# Side-chain swaps in an antibody against a Macrococcus PepSY protein

The binder, an antibody Fv, covers a mostly β-strand surface of a PepSY domain-containing protein from Macrococcus, where nonpolar side chains lie among charged ones. All structures and outcomes here are computed rather than measured, and real binding may differ.

Target sequence: MKKYQIIIPVIVVTGIIAYQLRHHMTMQHPETLLQQVLTNFDHVTGSAIVYEPEKQEKFGQISHIYRGIINTQDKDYEFTVDAYTGELIDTIEI

Starting design: VH: QVQLQESGPGLVKPSETLSLTCTVSGGSISGHRSSWVRQPPGKGLEWIGYIKSADNKKYNPSLKSRLTISVDMSKSQFSLTLSSATAADTAVYYCARKPDDPFGRDLAYWGQGTLVTVSS VL: DIVMTQSPLSLPVTPGEPASISCRSSQSLQRFSGIYYLAWYLQKPGQSPQLLIYLASNRFSGVPDRFSGSGSGTDFTLKISRVEAEDVGVYYCMQTLESPYTFGQGTRLEIK

Computed backbone of the complex, before any changes:
Amino acid sequence: MKKYQIIIPVIVVTGIIAYQLRHHMTMQHPETLLQQVLTNFDHVTGSAIVYEPEKQEKFGQISHIYRGIINTQDKDYEFTVDAYTGELIDTIEI
Amino acid sequence: QVQLQESGPGLVKPSETLSLTCTVSGGSISGHRSSWVRQPPGKGLEWIGYIKSADNKKYNPSLKSRLTISVDMSKSQFSLTLSSATAADTAVYYCARKPDDPFGRDLAYWGQGTLVTVSS
Amino acid sequence: DIVMTQSPLSLPVTPGEPASISCRSSQSLQRFSGIYYLAWYLQKPGQSPQLLIYLASNRFSGVPDRFSGSGSGTDFTLKISRVEAEDVGVYYCMQTLESPYTFGQGTRLEIK
């Protein structure tokens, strides 16, 4: 069982999802959110998202998030996306 | 199947520059993280650094002031130079490459290694 | 720098019996939930290191299923369910959470 989904440009990534839901079933699916995050990047050569949501506290605010990686031709990024709204919260070049 | 091969002089004089090349065959070098690791005789492994592009590279801080890693896409090669060589730089040098898994940072493909001796 | 400590450093094993190697990191190797940046390598005599396990528990392609990795946080274990003669060599753990990537000191597995 994989803990994350990988999307490679020519291959549909699949995974067996087993994750702990911290909120109601209204969280968006990580596969859907990864597709939305991809629209913010050019020349993607690989991407993945962790199926297990995380609880993030920033500036006294608690959010439920998914985290993942975007590989491009020459740069790589970690991203954080809101599990409910799908909003891209943060990207970090790695 | 991707294959990596180290090449370069096996003997380097103290204070001179150690220079090695890794040739990649059976796959593209572009868009991939290419790494160097060394192992002094009879001792453990030391990570040297990696390069993916001119804007995407990391060096071991212990070597950073003397170290350059570069890539030549047209030759499918990446290179290592280590200036001001000393006897402490005597080691088997390996080139290596991570898998395609985006979360993976490990070294899945290794060259055979080449011994470099720093001696007068 | 993250220090990686292996034990035991020497491991004599009778063929057909299990073996277990411990690796401890000076800080957690977790970057993402359930994902630990810990790999295991085998260096057979006279050979390059070869990847066995990545992300703590994933067996690399072509690695026999008698090899398994487990652990979380700072404590990781490589297990060989039934040691074979071809398993002789030095086993290294490696962290790739942060630069510089660092290896454990190695565990020499020998047939006794």

Numbering is sequential along each chain. Binder residues are marked heavy or light; all others belong to the target. Each variant is built on the running best and compared with it.

## Heavy Pro102Ala/light Phe32Arg

Problem: Does heavy Pro102Ala/light Phe32Arg make a better or a worse binder?

Solution: A worse one, as predicted. In CDR-H3, proline rests against Gly46, Ser47, Ala48 and Ile69; alanine only grazes that strip. In CDR-L1, phenylalanine covers Val50, Arg67, Ile69 and Glu78, whereas arginine pairs with Glu78 and Asp90 but approaches the positive Arg67. The pose shifts, and either swap could be responsible.

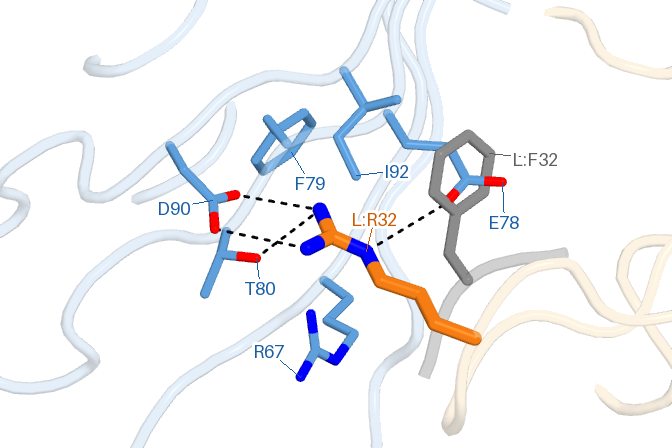
Light Phe32Arg near Arg67, Glu78 and Asp90, with the old side chain gray, the new orange and target residues blue. Throughout, dashed lines are the polar contacts of just the one model drawn; some don't hold up in repeat predictions, and the text doesn't count them.

## Heavy Asn56His

Problem: Does heavy Asn56His impair binding?

Solution: No, predicted binding is left intact. This CDR-H2 residue trades a hydrogen bond to the Asp74 backbone for one to the Ile94 backbone and leans on Asp76, apparently an even exchange.

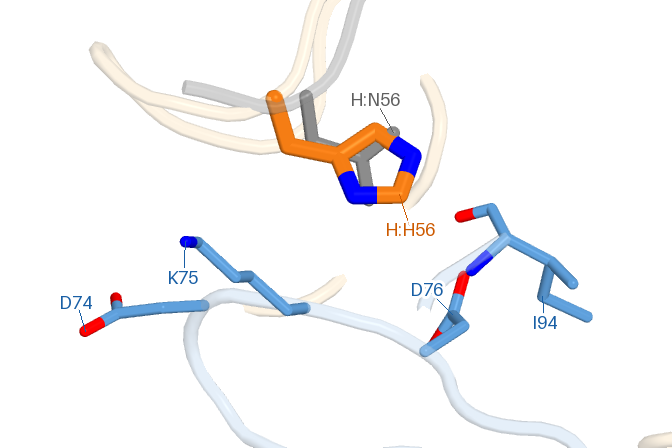
Heavy Asn56His near Asp74, Asp76 and Ile94.

## Light Ile35Pro

Problem: Claim: light Ile35Pro beats the running best. Agree or disagree?

Solution: Disagree; it is predicted to bind far worse. Isoleucine only brushes Val50, yet with proline the model cannot place the binder reliably. Proline's restricted backbone may distort CDR-L1.

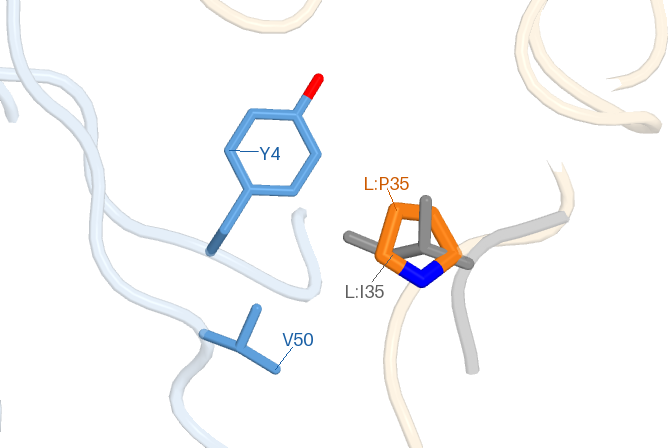
Light Ile35Pro near Tyr4 and Val50.

## Light Gly34Gln

Problem: Does light Gly34Gln improve binding?

Solution: No, the computed effect is roughly neutral. Neither residue makes lasting contact with the target, so this CDR-L1 position seems to have room to spare.

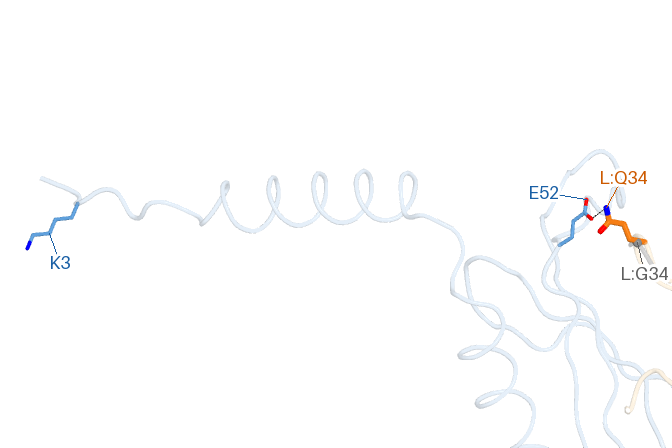
Light Gly34Gln near Lys3 and Glu52.

## Light Tyr37Arg

Problem: What does light Tyr37Arg do to binding?

Solution: It weakens predicted binding. Tyrosine skims Ile69, and arginine skims Ile69 and Glu78. Heavy Arg105 loses its salt bridge to Glu78, and light Ser33 leaves Glu52. The added positive charge may unsettle neighbouring residues.

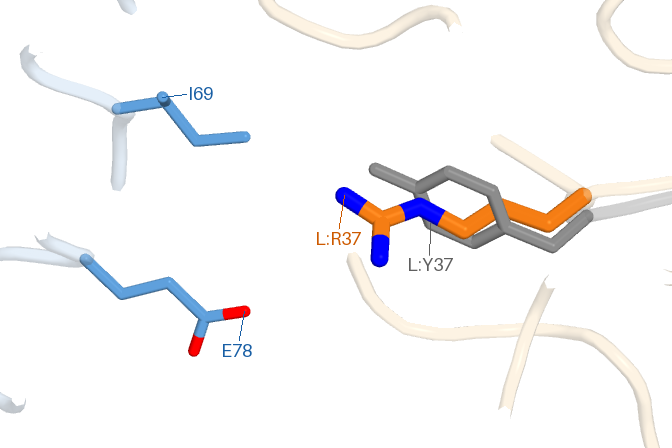
Light Tyr37Arg near Ile69 and Glu78.

## Heavy Phe103Met/light Tyr37Leu

Problem: Would dropping heavy Phe103Met/light Tyr37Leu mean missing a better binder?

Solution: Yes, it is predicted to bind better and becomes the running best. In CDR-H3, methionine keeps phenylalanine's contacts with Val50 and Ile69 but not Ala48 and Ile49; leucine stays clear of the target. Light Arg31 moves from Arg67 to Ile69, losing both a hydrogen bond and a like-charge encounter, and heavy Arg105 releases Glu78. Slimmer nonpolar side chains may fit better, but neither swap can be credited alone.

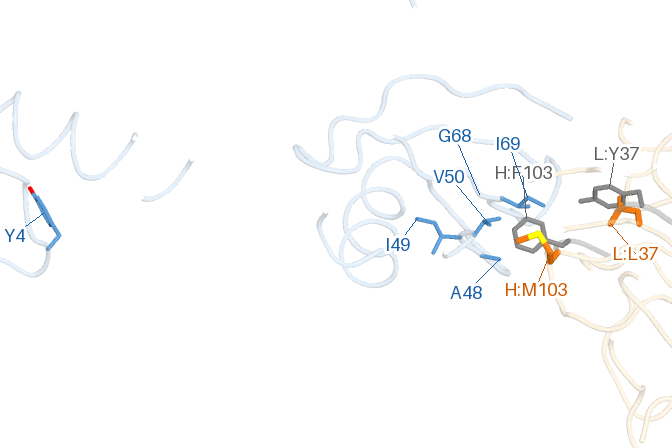
Heavy Phe103Met/light Tyr37Leu near Ala48, Val50 and Ile69.

## Heavy Pro102Met/light Ser33Val

Problem: Is the heavy Pro102Met/light Ser33Val variant a better or a worse binder?

Solution: Far worse in the model, which finds no dependable pose. Proline lay against Gly46, Ser47 and Ala48, while serine touched Glu52 and made a backbone hydrogen bond with Glu54. Methionine may be too long, or branched valine may strain CDR-L1.

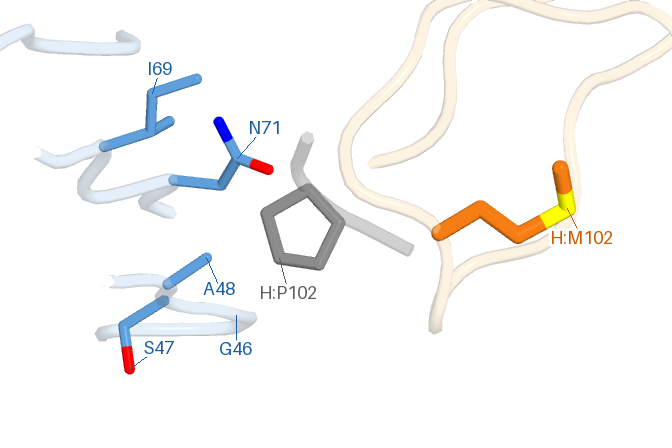
Heavy Pro102Met near Gly46, Ser47 and Ala48.

## Light Arg31Asp

Problem: Does light Arg31Asp impair binding?

Solution: Yes, predicted binding is severely impaired. Arginine in CDR-L1 touches Ile69 and pairs with Glu78; aspartate instead sets a negative charge beside Glu78, probably repelling it. Heavy Arg105 regains that salt bridge, evidently without compensating.

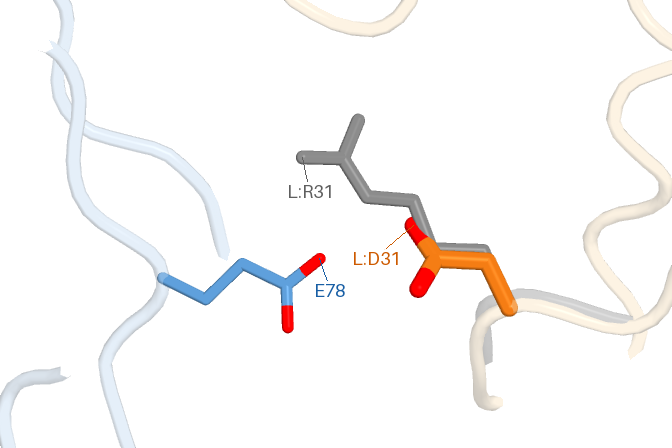
Light Arg31Asp near Glu78.

## Heavy Gly31Tyr

Problem: Claim: heavy Gly31Tyr binds better than the running best. Agree or disagree?

Solution: Disagree; the predictions are about equal. In CDR-H1, tyrosine settles against Thr45 and Gln73, which glycine hardly reaches, but heavy Ser30 loses its hydrogen bond to Gln73. Gain and loss may cancel.

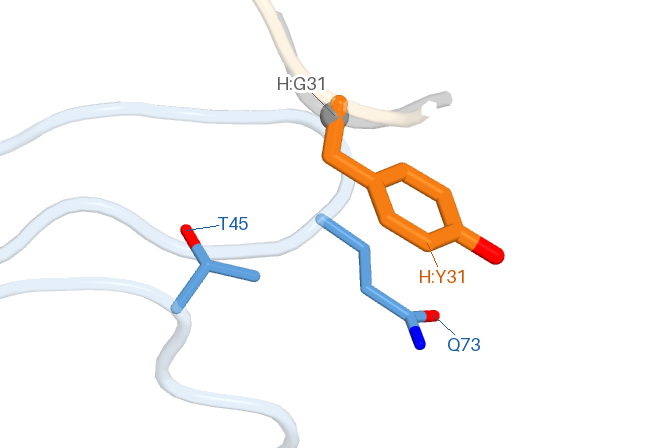
Heavy Gly31Tyr near Thr45 and Gln73.

## Heavy Asn56Glu

Problem: Does heavy Asn56Glu improve binding?

Solution: No, it makes predicted binding worse. The hydrogen bond moves from the backbone of Asp74 to that of Asp76, bringing two negative side chains close. Since histidine is tolerated here, charge is the likely problem.

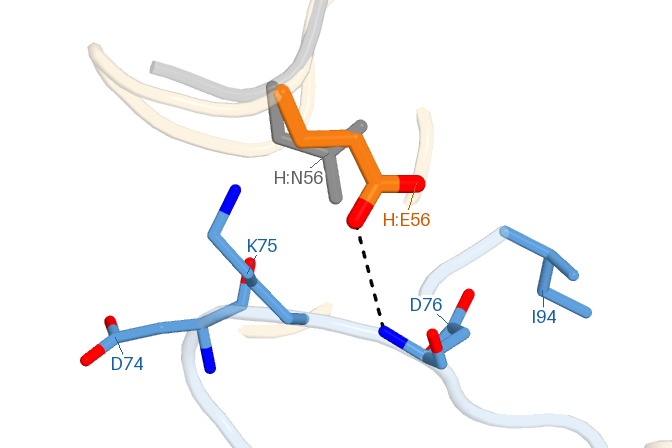
Heavy Asn56Glu near Asp74 and Asp76.

## Heavy Pro99Ile

Problem: What does heavy Pro99Ile do to binding?

Solution: It strengthens predicted binding and is carried forward. Neither residue holds onto the target, so direct contacts do not explain the gain. Heavy Met103 now reaches Ala48, suggesting that CDR-H3 settles differently.

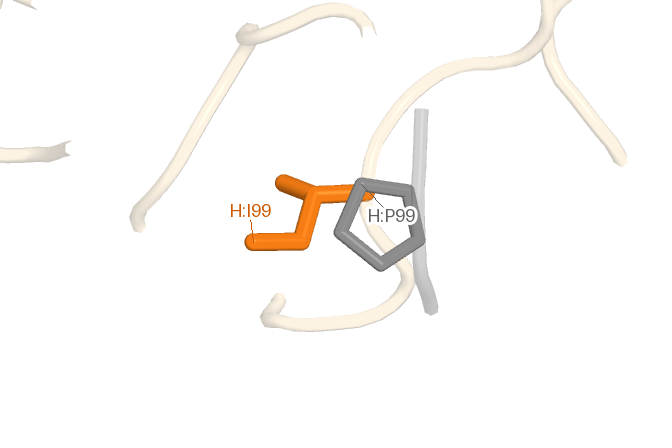
Heavy Pro99Ile, with no target residue close enough to draw.

## Light Phe32Tyr

Problem: Would skipping light Phe32Tyr mean missing a better binder?

Solution: No, it is expected to bind about the same. The ring still covers Val50, Arg67, Ile69 and Glu78, and its hydroxyl can hydrogen-bond to Glu78. Perhaps offsetting this, light Arg31 loses Glu78 and light Ser33 loses Glu54.

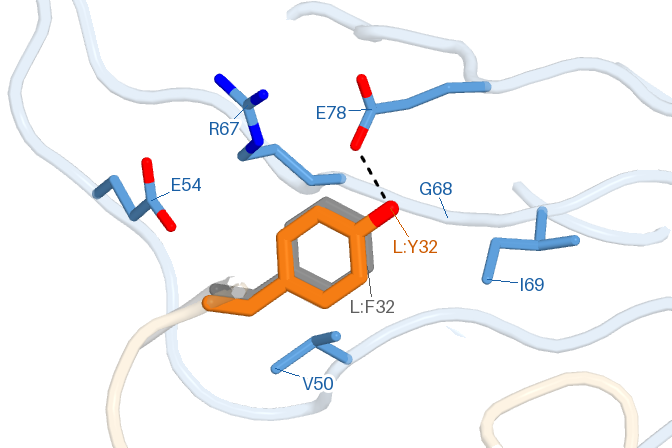
Light Phe32Tyr near Val50, Arg67, Ile69 and Glu78.

## Light Leu55Ile

Problem: Does light Leu55Ile make a better or a worse binder?

Solution: Neither; predicted binding stays comparable. Both nonpolar isomers in CDR-L2 rest on Tyr4, and a new hydrogen bond from light Asn58 to Tyr4 brings no clear benefit.

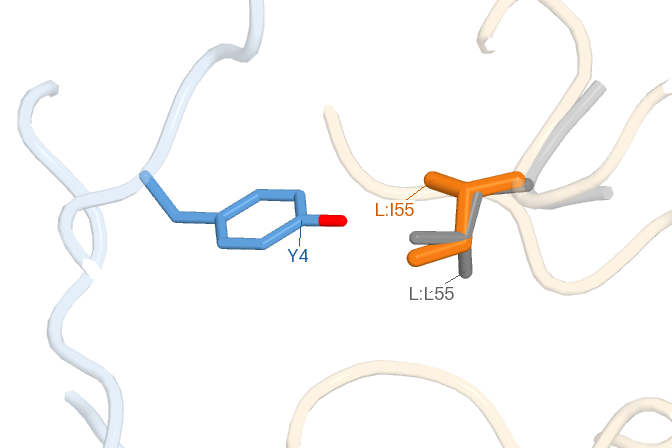
Light Leu55Ile near Tyr4.

## Light Arg31Leu

Problem: Does light Arg31Leu impair binding?

Solution: No, it improves predicted binding and becomes the running best. Leucine gives up arginine's Ile69 contact and Glu78 salt bridge, only grazing Glu78. However, heavy Arg105 now pairs with Glu78, heavy Arg33 pairs with Asp76, and light Phe32 reaches Gly68, though light Ser33 leaves Glu52. A neutral residue seemingly frees Glu78 for another partner without aspartate's repulsion.

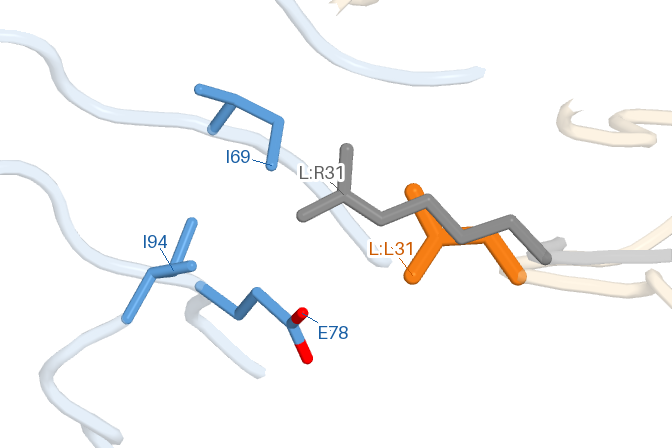
Light Arg31Leu near Ile69, Glu78 and Ile94.

## Light Ser33Lys

Problem: Claim: light Ser33Lys improves on the running best. Agree or disagree?

Solution: Disagree; it is about equal in the model. Lysine keeps the backbone hydrogen bond with Glu54 and adds a salt bridge to Glu52. Such pairs often gain little when exposed to water, which may apply here.

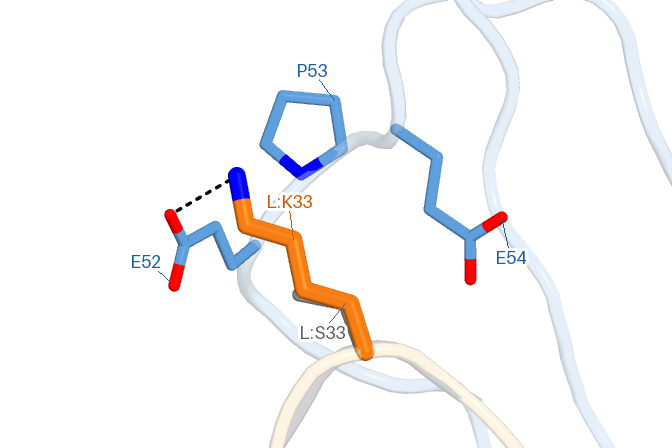
Light Ser33Lys near Glu52 and Glu54.

## Light Asn58Gly

Problem: Does light Asn58Gly improve binding?

Solution: No, the prediction is roughly neutral. This CDR-L2 asparagine has only glancing contact with Lys2 and Tyr4, so removing its side chain apparently costs little.

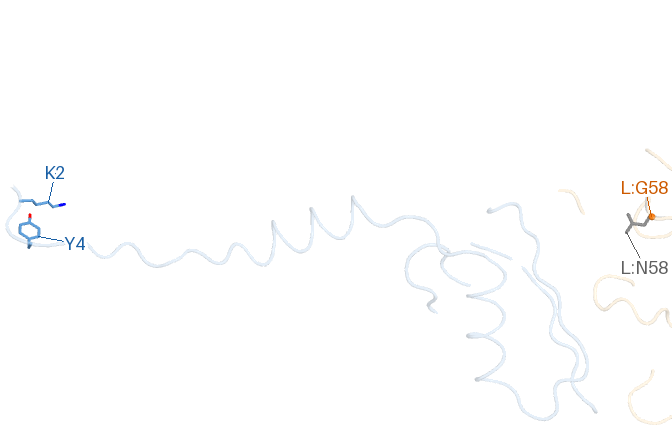
Light Asn58Gly near Lys2 and Tyr4.

## Heavy Pro102Glu

Problem: What does heavy Pro102Glu do to binding?

Solution: It greatly weakens predicted binding, leaving no trustworthy pose. Proline nestles against Ile6, Gly46 and Ser47, where glutamate would bring charge, length and a looser backbone. Alongside the paired alanine and methionine swaps, this suggests that proline's compact, rigid ring matters.

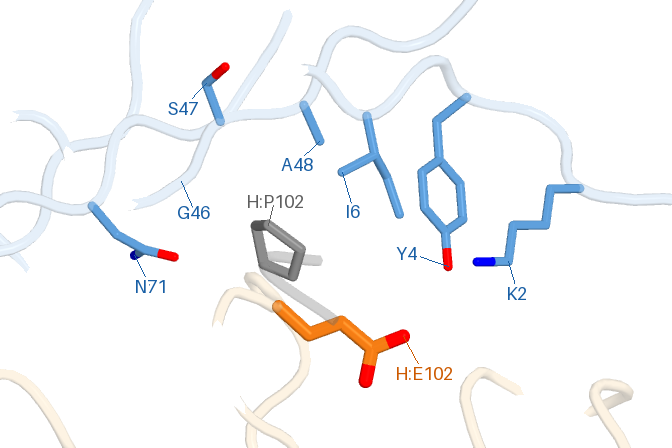
Heavy Pro102Glu near Ile6, Gly46 and Ser47.

## Heavy Asp101Met/light Phe32Asp

Problem: Would leaving out heavy Asp101Met/light Phe32Asp mean missing a better binder?

Solution: No, predicted binding declines sharply. In CDR-H3, methionine loses aspartate's salt bridge to Lys2 and hydrogen bond to Tyr4. On the light chain, aspartate abandons the ring's broad footprint and merely skirts Glu78. The pose changes, and the two losses cannot be separated.

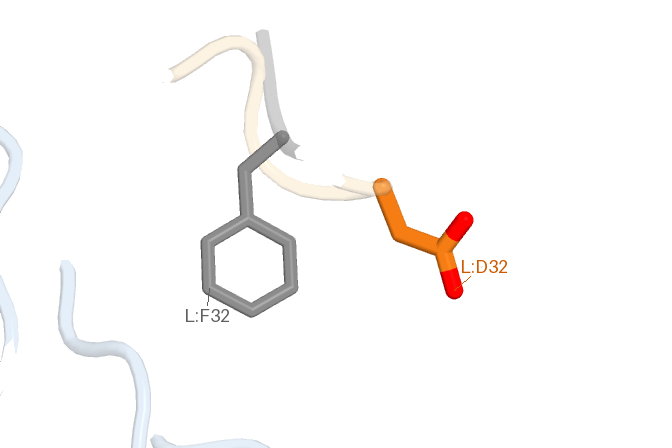
Light Phe32Asp, with no target residue close enough to draw.

## What this target wants

The overall best carries heavy Pro99Ile/Phe103Met and light Arg31Leu/Tyr37Leu. It is predicted to bind far better than the start, with a confidently modelled interface.

Final design: VH: QVQLQESGPGLVKPSETLSLTCTVSGGSISGHRSSWVRQPPGKGLEWIGYIKSADNKKYNPSLKSRLTISVDMSKSQFSLTLSSATAADTAVYYCARKIDDPMGRDLAYWGQGTLVTVSS VL: DIVMTQSPLSLPVTPGEPASISCRSSQSLQLFSGIYLLAWYLQKPGQSPQLLIYLASNRFSGVPDRFSGSGSGTDFTLKISRVEAEDVGVYYCMQTLESPYTFGQGTRLEIK

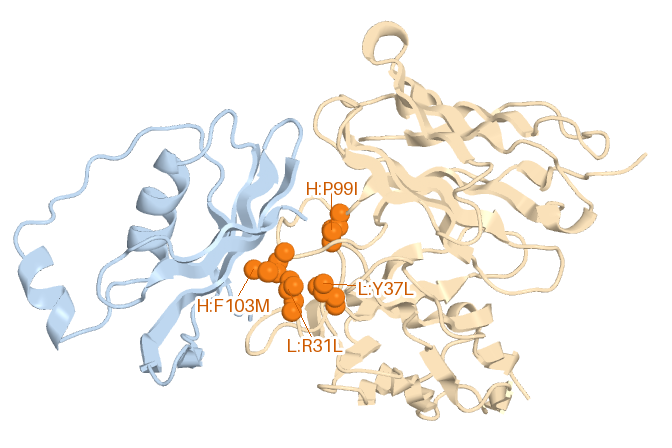
The final complex, with the target pale blue, the binder pale orange and side chains differing from the start as orange spheres.

The predictions favor a nonpolar centre: heavy Pro102 against Ile6, Gly46 and Ser47, heavy Met103 against Tyr4, Ala48 and Ile69, and an aromatic ring at light 32 over Val50 and Ile69. Light Ile35 and an aliphatic residue at light 55 cover Tyr4, while heavy Ile99 seems to help indirectly.

Around that centre, the modelled interface matches charges: heavy Arg33 and heavy Lys52 with Asp76, heavy Arg105 with Glu78, and heavy Asp101 with Lys2, though none is tested alone. Neutral leucine is favored at light 31, and extra contacts at the rim bring little.

The predictions argue against acidic side chains at light 31 or heavy 56, arginine at light 37, proline at light 35 and replacing heavy Pro102. Charged residues at light 32 also look risky, although they appear only in paired swaps.